Scientist: The target is pyridoxamine 5'-phosphate oxidase from Heliobacterium, possibly just one domain of it. Its sequence is: MKEAIEFLNAHKTGCFATVENGKPRVRPWAFMLEDGGKFWFCTANNKDVYRQLKENPHMEFTSWEVFTIFRISGEVKFSQDIEMKKKILEENPGLKSLYGANDPVFEIFYLEHGNISFAGKTYEF

The starting design is a 69-residue minibinder: NELKEKIIDRIAKSDEKAESFYILIKQFLGGVPLLYTLEEIKKITDLEERKRVVKEMIDKYVEDFILNI

Here is the predicted structure of the unmutated complex.
Amino acid sequence: MKEAIEFLNAHKTGCFATVENGKPRVRPWAFMLEDGGKFWFCTANNKDVYRQLKENPHMEFTSWEVFTIFRISGEVKFSQDIEMKKKILEENPGLKSLYGANDPVFEIFYLEHGNISFAGKTYEF
Amino acid sequence: NELKEKIIDRIAKSDEKAESFYILIKQFLGGVPLLYTLEEIKKITDLEERKRVVKEMIDKYVEDFILNI
């Protein structure tokens, strides 16, 4: 599991899947950070992803390098933790062009439980 | 829209935010040639001209990716 997290931190850009009316939706997306067993992501509350996750919290994210594939899935929870918003911005400085920590549109969410697939192994957390 | 204009303004008013913007673009686009380099944007001192250039960058590379997905 530690090696899977190290891969994810080195390959944060990938594809993010959600559900809309029982159908899959997918788009390019980025992982933000892992902290205390939580896997954090962000969105803006005016995006389709936000609406879709509020209606159905199931997601999957994948990233890869050549023939190595990482996948994580589960049910997300949204958070209002201002200190975590600040940490996400510091760890992902490109986001500072889009959001400030106190912007009402800026939403963060995390997986606390789910499944990881990496290097031929599956982890439940 | 209001979010897009707020983002353009934020990037145009600050070299630091322009640097952050290029980090974001490179994260998703890699090494593709861009309409403007970061250094070219930093040399533009007129705010309205800098907003116009930033808007071109967002319209070409970022709008569907960051603002609408």

What does the site look like?

Colleague: The binder's first two helices meet a helical stretch of the target, Pro93 to Leu98, and nearby Val105. Its second helix also reaches the target's Thr13, Pro28 and Trp29, while its tail lies by Arg27 and Lys47. All structures and binding outcomes here are predictions from modelling, not measurements.

Scientist: Does leucine in place of the binder's Ile11, with glutamate in place of Lys17, tend to improve or spoil binding?

Colleague: It is predicted to spoil it badly. Ile11 rests against the target's Ser97, and Lys17 grazes Lys96 and Ser97, but the variant cannot be placed reliably. Either the altered branching or the reversed charge could be responsible.

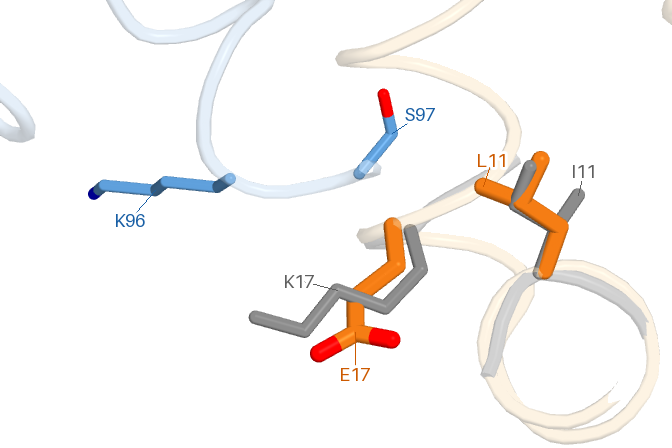
Leu11 and Glu17 overlaid on the earlier pose near the target's Lys96 and Ser97, with old side chains gray, new ones orange and target residues blue. Throughout, dashed lines are the polar contacts of just the one model drawn; the text follows the consensus of the predictions, so the two can differ.

Scientist: Does binding rise with glutamine in place of Leu3, in the first helix?

Colleague: Yes, predicted binding rises, making this the best design so far. Leu3 leans on the target's Val105, whereas glutamine brushes Asn46, Leu98, Tyr99 and Val105. The binder's Lys17 also settles against the target's Lys96. An amide may suit this partly polar spot better.

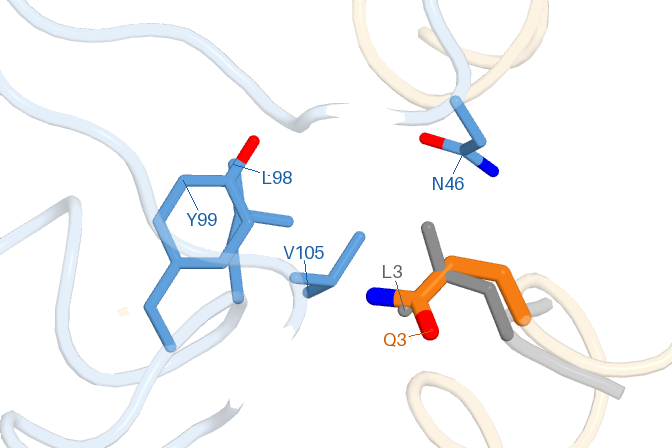
Glutamine at position 3, with the target's Asn46, Leu98, Tyr99 and Val105.

Scientist: I need something at least as good. Does glutamine in place of Arg10, with glutamate in place of Phe28, clear that bar?

Colleague: No, it is predicted to fall far short, with no dependable pose. Arg10 forms a salt bridge with the target's Asp103 and a hydrogen bond to Leu98's backbone, while Phe28 covers the target's Thr13 and Trp29. Removing the positive charge or putting an acid against that tryptophan could each be costly.

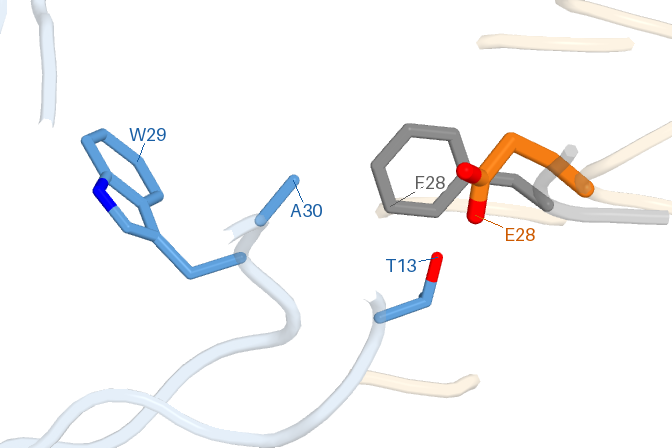
Glu28 overlaid on the earlier pose, by the target's Thr13, Trp29 and Ala30.

Scientist: Leucine in place of Gln3, and glutamine in place of the terminal Ile69: keep or toss?

Colleague: Toss; predicted binding worsens. Leu3 returns to the target's Val105. Gln69 keeps the target's Arg27 and adds a backbone bond to Asp48, but loses Trp29. Undoing the earlier gain could explain the drop, so Gln69 is not necessarily at fault.

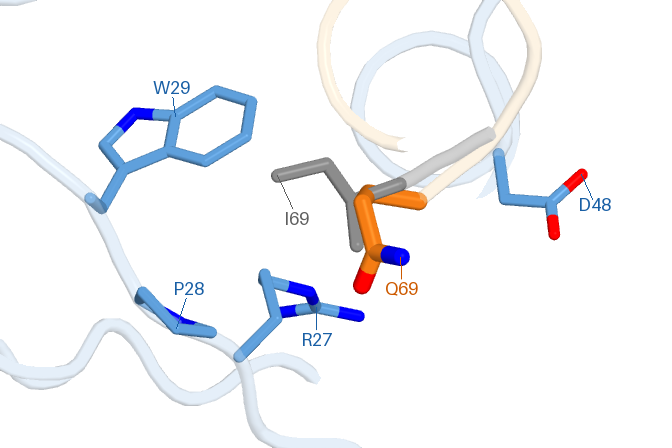
Glutamine at position 69, with the target's Arg27, Pro28, Trp29 and Asp48.

Scientist: Do serine in place of Phe21 and isoleucine in place of Leu24 help or hurt?

Colleague: They are predicted to hurt greatly, leaving the pose uncertain. In the second helix, Phe21 only skims the target's Ser97, but Leu24 fits against Gly94 and Leu98. Isoleucine branches nearer the backbone and may fit poorly, though losing the aromatic ring could matter too.

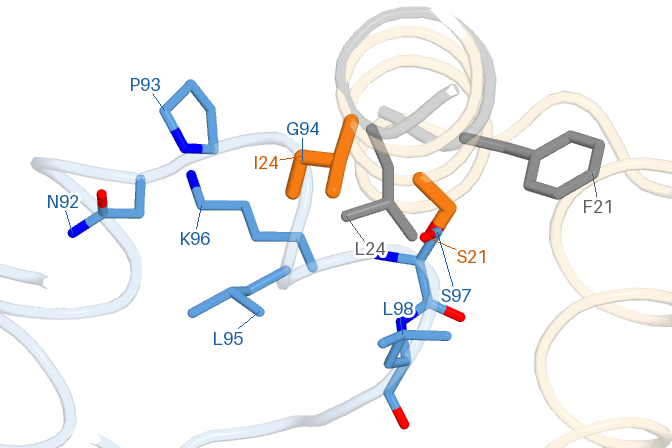
Ser21 and Ile24 overlaid on the earlier pose, along the target's Asn92 to Leu98.

Scientist: Does binding rise with threonine in place of Ser20 and glutamine in place of Asn68?

Colleague: No, predicted binding falls steeply, and no trustworthy pose emerges. Ser20 hydrogen-bonds to the backbone of the target's Pro93, nestled among Gly94, Lys96 and Ser97. Asn68 just grazes the target's Asp48. I suspect threonine's extra methyl crowds a tight space, though neither substitution is isolated.

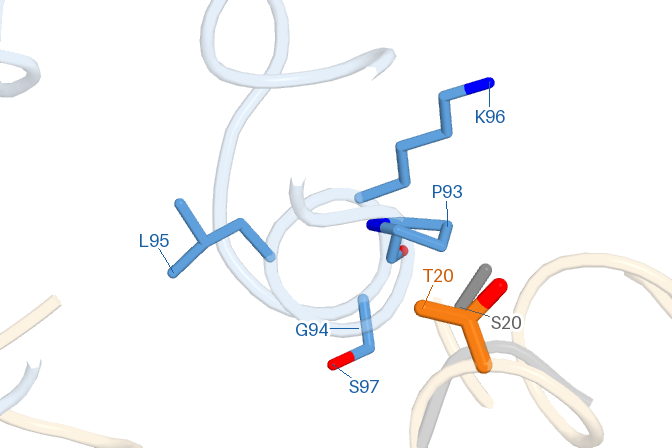
Thr20 overlaid on the earlier pose, by the target's Pro93 to Ser97.

Scientist: Does threonine in place of Gln27, with methionine in place of Phe28, measure up to the best design so far?

Colleague: No, it is predicted to fall well short. The shorter Thr27 loses the hydrogen bond to the target's Thr13, and Met28 makes no lasting contact where phenylalanine meets Thr13 and Trp29. This patch seems to need reach, a flat ring, or both.

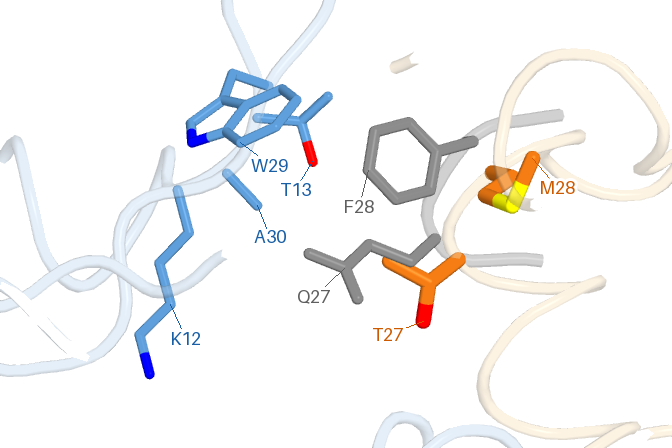
Thr27 and Met28, with the target's Lys12, Thr13, Trp29 and Ala30.

Scientist: Valine in place of Leu24: keep or toss?

Colleague: Toss; modelled binding worsens. Valine still touches the target's Gly94 but no longer Leu98, and the binder's Ser20 loses Lys96. Gln3 gains a bond to the target's Leu98 backbone, apparently too little to offset the lost hydrophobic packing.

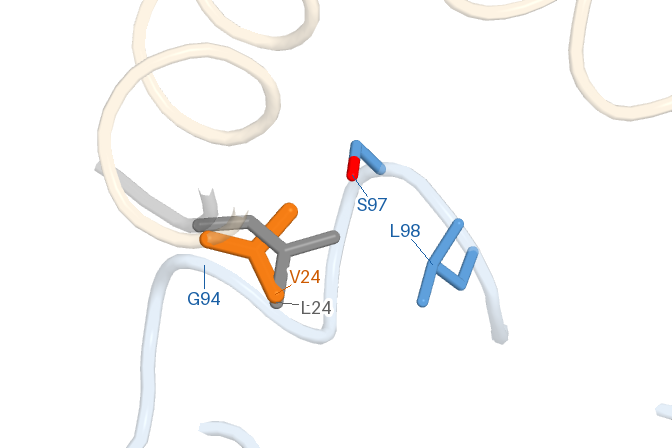
Valine at position 24, with the target's Gly94, Ser97 and Leu98.

Scientist: Does arginine in place of Asn68, in the tail, improve or spoil binding?

Colleague: It seems to do neither in the prediction, so Asn68 stays. A slight touch on the target's Asp48 becomes a hydrogen bond between backbones. That doesn't use arginine's charge, which may be why little changes.

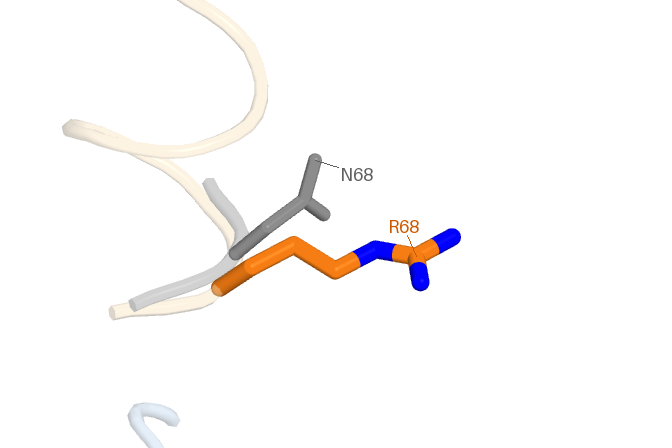
Arginine at position 68, with no target residue close enough to draw.

Scientist: Does binding rise with asparagine in place of Arg10 and valine in place of Phe65?

Colleague: No, predicted binding drops sharply, and the placement is unreliable. Asparagine lacks arginine's length and charge for reaching the target's Asp103. Phe65, in the fourth helix, contacts the target's Pro28 and bonds through its backbone to Lys47. Arg10 is a recurring suspect, but never changes alone.

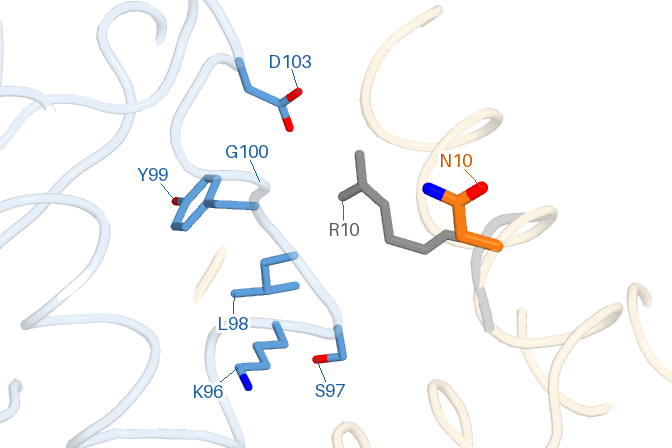
Asparagine at position 10, with the target's Lys96 to Gly100 and Asp103.

Scientist: Does methionine in place of Tyr22 at least match the best design so far?

Colleague: No, it falls short in the prediction. Neither residue holds a contact with the target, so the interface doesn't explain it. Tyrosine might support the binder's own fold.

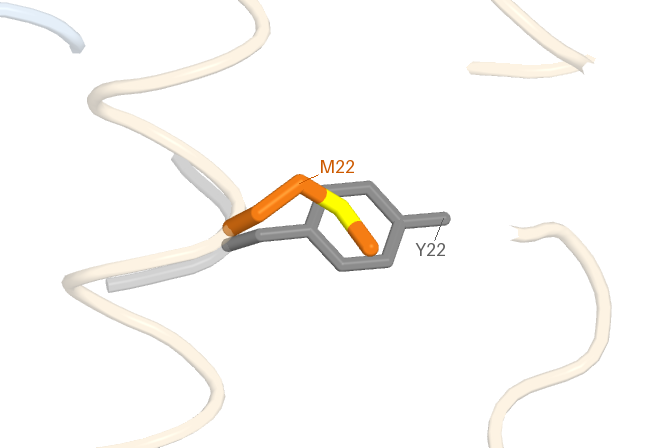
Methionine at position 22, with no target residue close enough to draw.

Scientist: Leucine in place of both Phe28 and Ile69: keep or toss?

Colleague: Toss; predicted binding is far worse, without a credible pose. Both original residues touch the target's Trp29, with Phe28 also on Thr13 and Ile69 on Arg27. Being hydrophobic is apparently not enough at one or both positions.

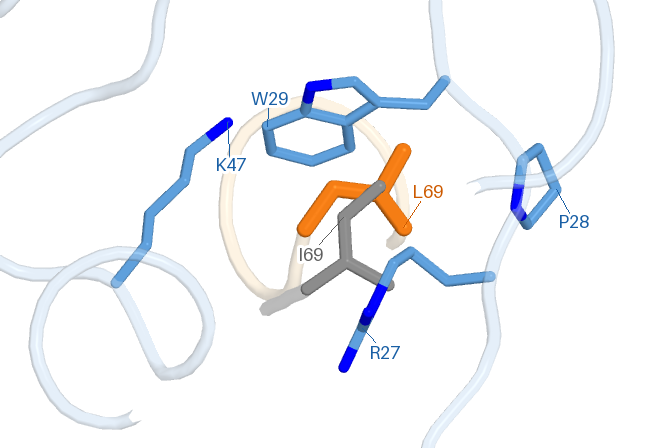
Leucine at position 69, with the target's Arg27, Pro28, Trp29 and Lys47.

Scientist: Do histidine in place of Lys17 and asparagine in place of Ile69 improve or spoil binding?

Colleague: They are predicted to improve it, and both carry forward. His17 touches the target's Lys96 more lightly than lysine does. Asn69 keeps the target's Arg27 and Trp29, adds Lys47, and trades a backbone bond with Val49 for one with Arg27. Meanwhile the binder's Arg10 leaves Asp103 and Leu98's backbone to bond with the backbones of Lys96 and Tyr99. The credit can't be divided.

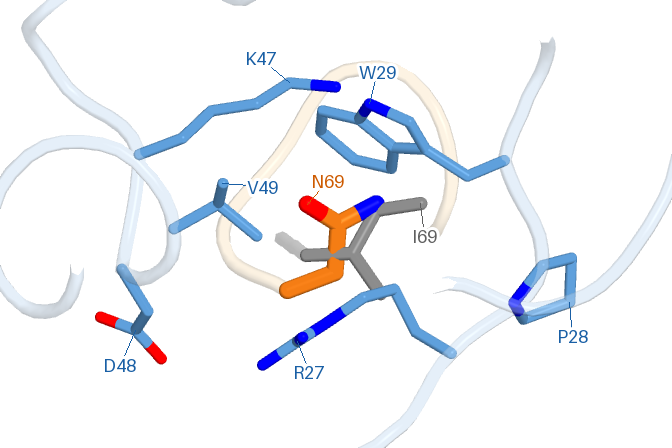
Asparagine at position 69, with the target's Arg27 to Trp29 and Lys47 to Val49.

Scientist: Does binding rise with asparagine in place of Gly31 and isoleucine in place of Phe65?

Colleague: Yes, predicted binding rises greatly, and this becomes the best design so far. The contacts don't show why. Loop position 31 has no stable target contact either way, and Ile65 keeps the backbone bond to the target's Lys47. Either substitution might help the binder hold its shape.

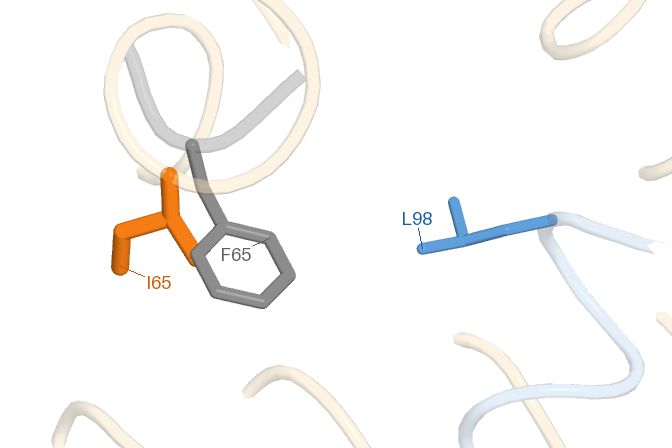
Isoleucine at position 65, with the target's Leu98.

Scientist: Does glutamate in place of Lys60 clear the new bar?

Colleague: Yes, it roughly matches it in the prediction, though Lys60 stays. The binder's Gln27 gains a backbone bond to the target's Thr13, but position 60, in the fourth helix, engages nothing on the target. That probably explains why reversing its charge is tolerated.

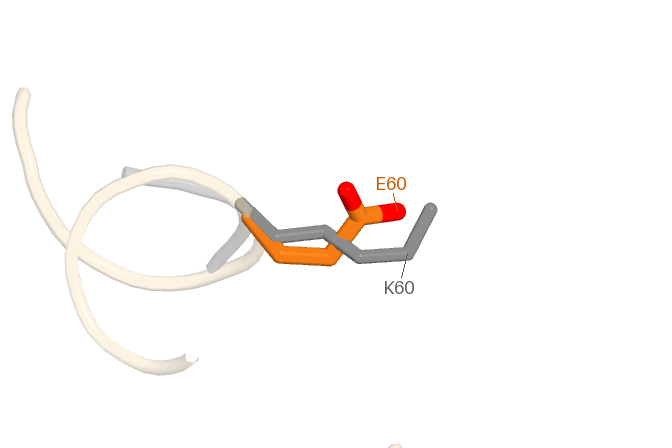
Glutamate at position 60, with no target residue close enough to draw.

Scientist: Tryptophan in place of His17, and glutamine in place of Phe21: keep or toss?

Colleague: Toss; predicted binding is much worse, and the pose is in doubt. His17 only brushes the target's Lys96 and Ser97, and Phe21 only Ser97, so lost contacts explain little. Tryptophan may be too bulky, or Phe21 may brace the binder.

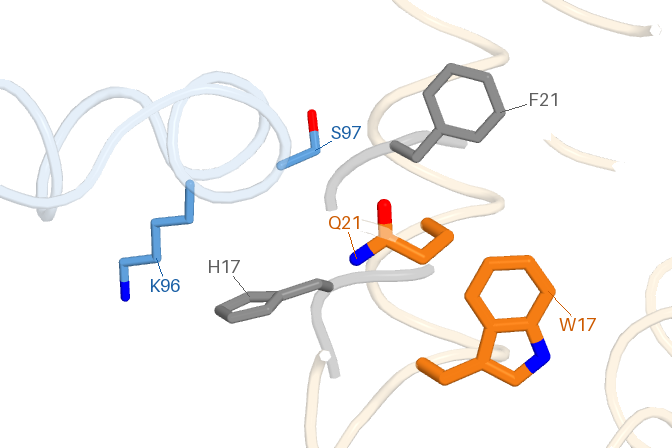
Trp17 and Gln21 overlaid on the earlier pose, by the target's Lys96 and Ser97.

Scientist: Do lysine in place of His17 and glutamine in place of Asn69 help or hurt?

Colleague: Neither, by the prediction, so His17 and Asn69 remain. Lys17 lies against the target's Lys96. Gln69 loses the target's Trp29 and swaps the Arg27 bond for backbone bonds with Asp48 and Val49, while the binder's Arg10 returns to Asp103. These look like comparable arrangements.

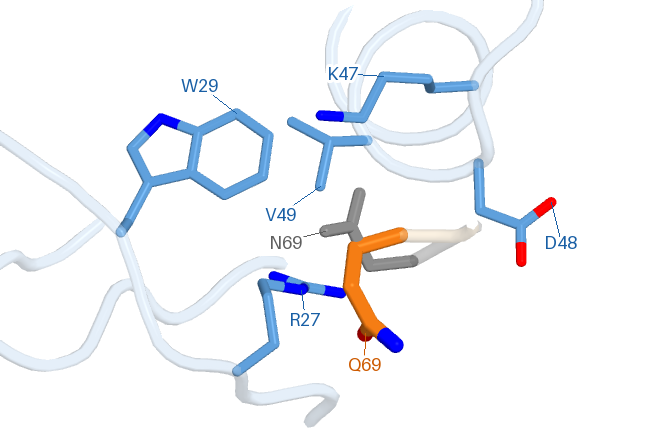
Glutamine at position 69, with the target's Arg27, Trp29 and Lys47 to Val49.

Scientist: Does binding rise with methionine in place of Ser20 and glutamine in place of Leu24?

Colleague: No, predicted binding falls a long way. Met20 loses the hydrogen bond to the target's Pro93 and the contacts with Gly94 and Ser97. Gln24 keeps the target's Gly94 and Leu98 and adds a bond to Leu95's backbone. Crowding at position 20 or polarity against Leu98 may outweigh that bond.

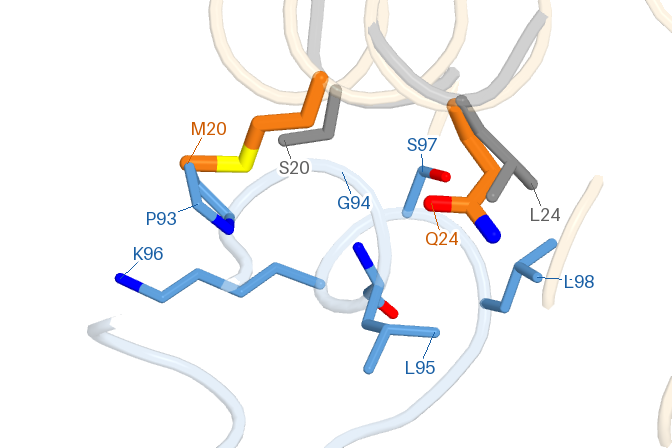
Met20 and Gln24, with the target's Pro93 to Leu98.

Scientist: Is asparagine in place of Leu67 at least as good as the best design so far?

Colleague: No, it is predicted to fall short. The light touch on the target's Lys47 disappears, and the binder's Asn69 stops packing against Arg27 and Trp29. Leu67, near the end of the fourth helix, may help position the tail.

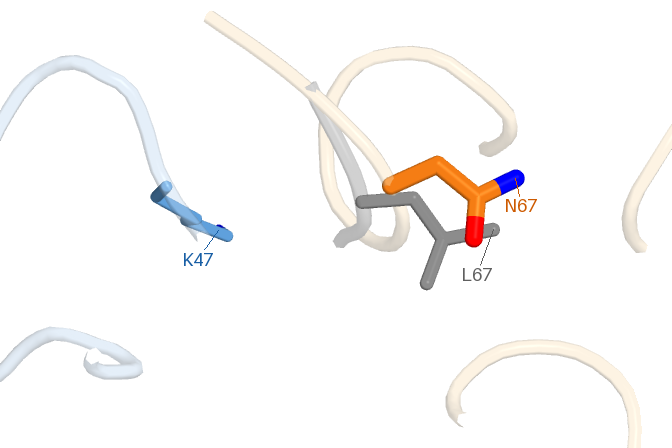
Asparagine at position 67, with the target's Lys47.

Scientist: Which design is best overall?

Colleague: The one carrying Gln3, His17, Asn31, Ile65 and Asn69. Its modelled interface is confident, and its predicted binding is far better than the starting design's. Its sequence is: NEQKEKIIDRIAKSDEHAESFYILIKQFLGNVPLLYTLEEIKKITDLEERKRVVKEMIDKYVEDIILNN

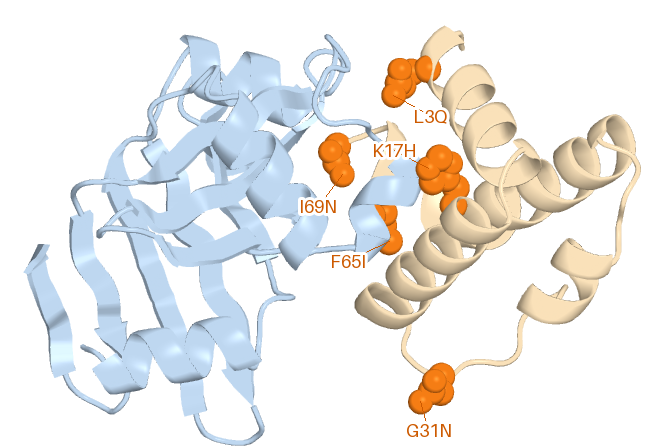
The final complex, with the target pale blue, the binder pale orange and side chains that differ from the start as orange spheres.

Scientist: So what does this target want from a binder?

Colleague: The predictions favor a close fit along the target's Pro93 to Leu98. That means a small hydrogen-bonding serine at binder position 20 and leucine at 24, with isoleucines at 7, 11, 23 and 66 supplying further hydrophobic contact. They favor glutamine at 3 and a long arginine at 10, which can reach either the target's backbone or Asp103. Against the target's Thr13 and Trp29, they favor the binder's Gln27 and aromatic Phe28. Asn31 with Ile65 helps as a pair, and the tail accepts an amide at 69 beside the target's Arg27.

They argue against shortening Leu24 or replacing Tyr22 and Leu67, despite how little those two touch the target. Enlarging Ser20 or replacing Arg10, Phe21 or Phe28 also looks risky, though that evidence comes only from paired substitutions. Positions 60 and 68 appear more forgiving.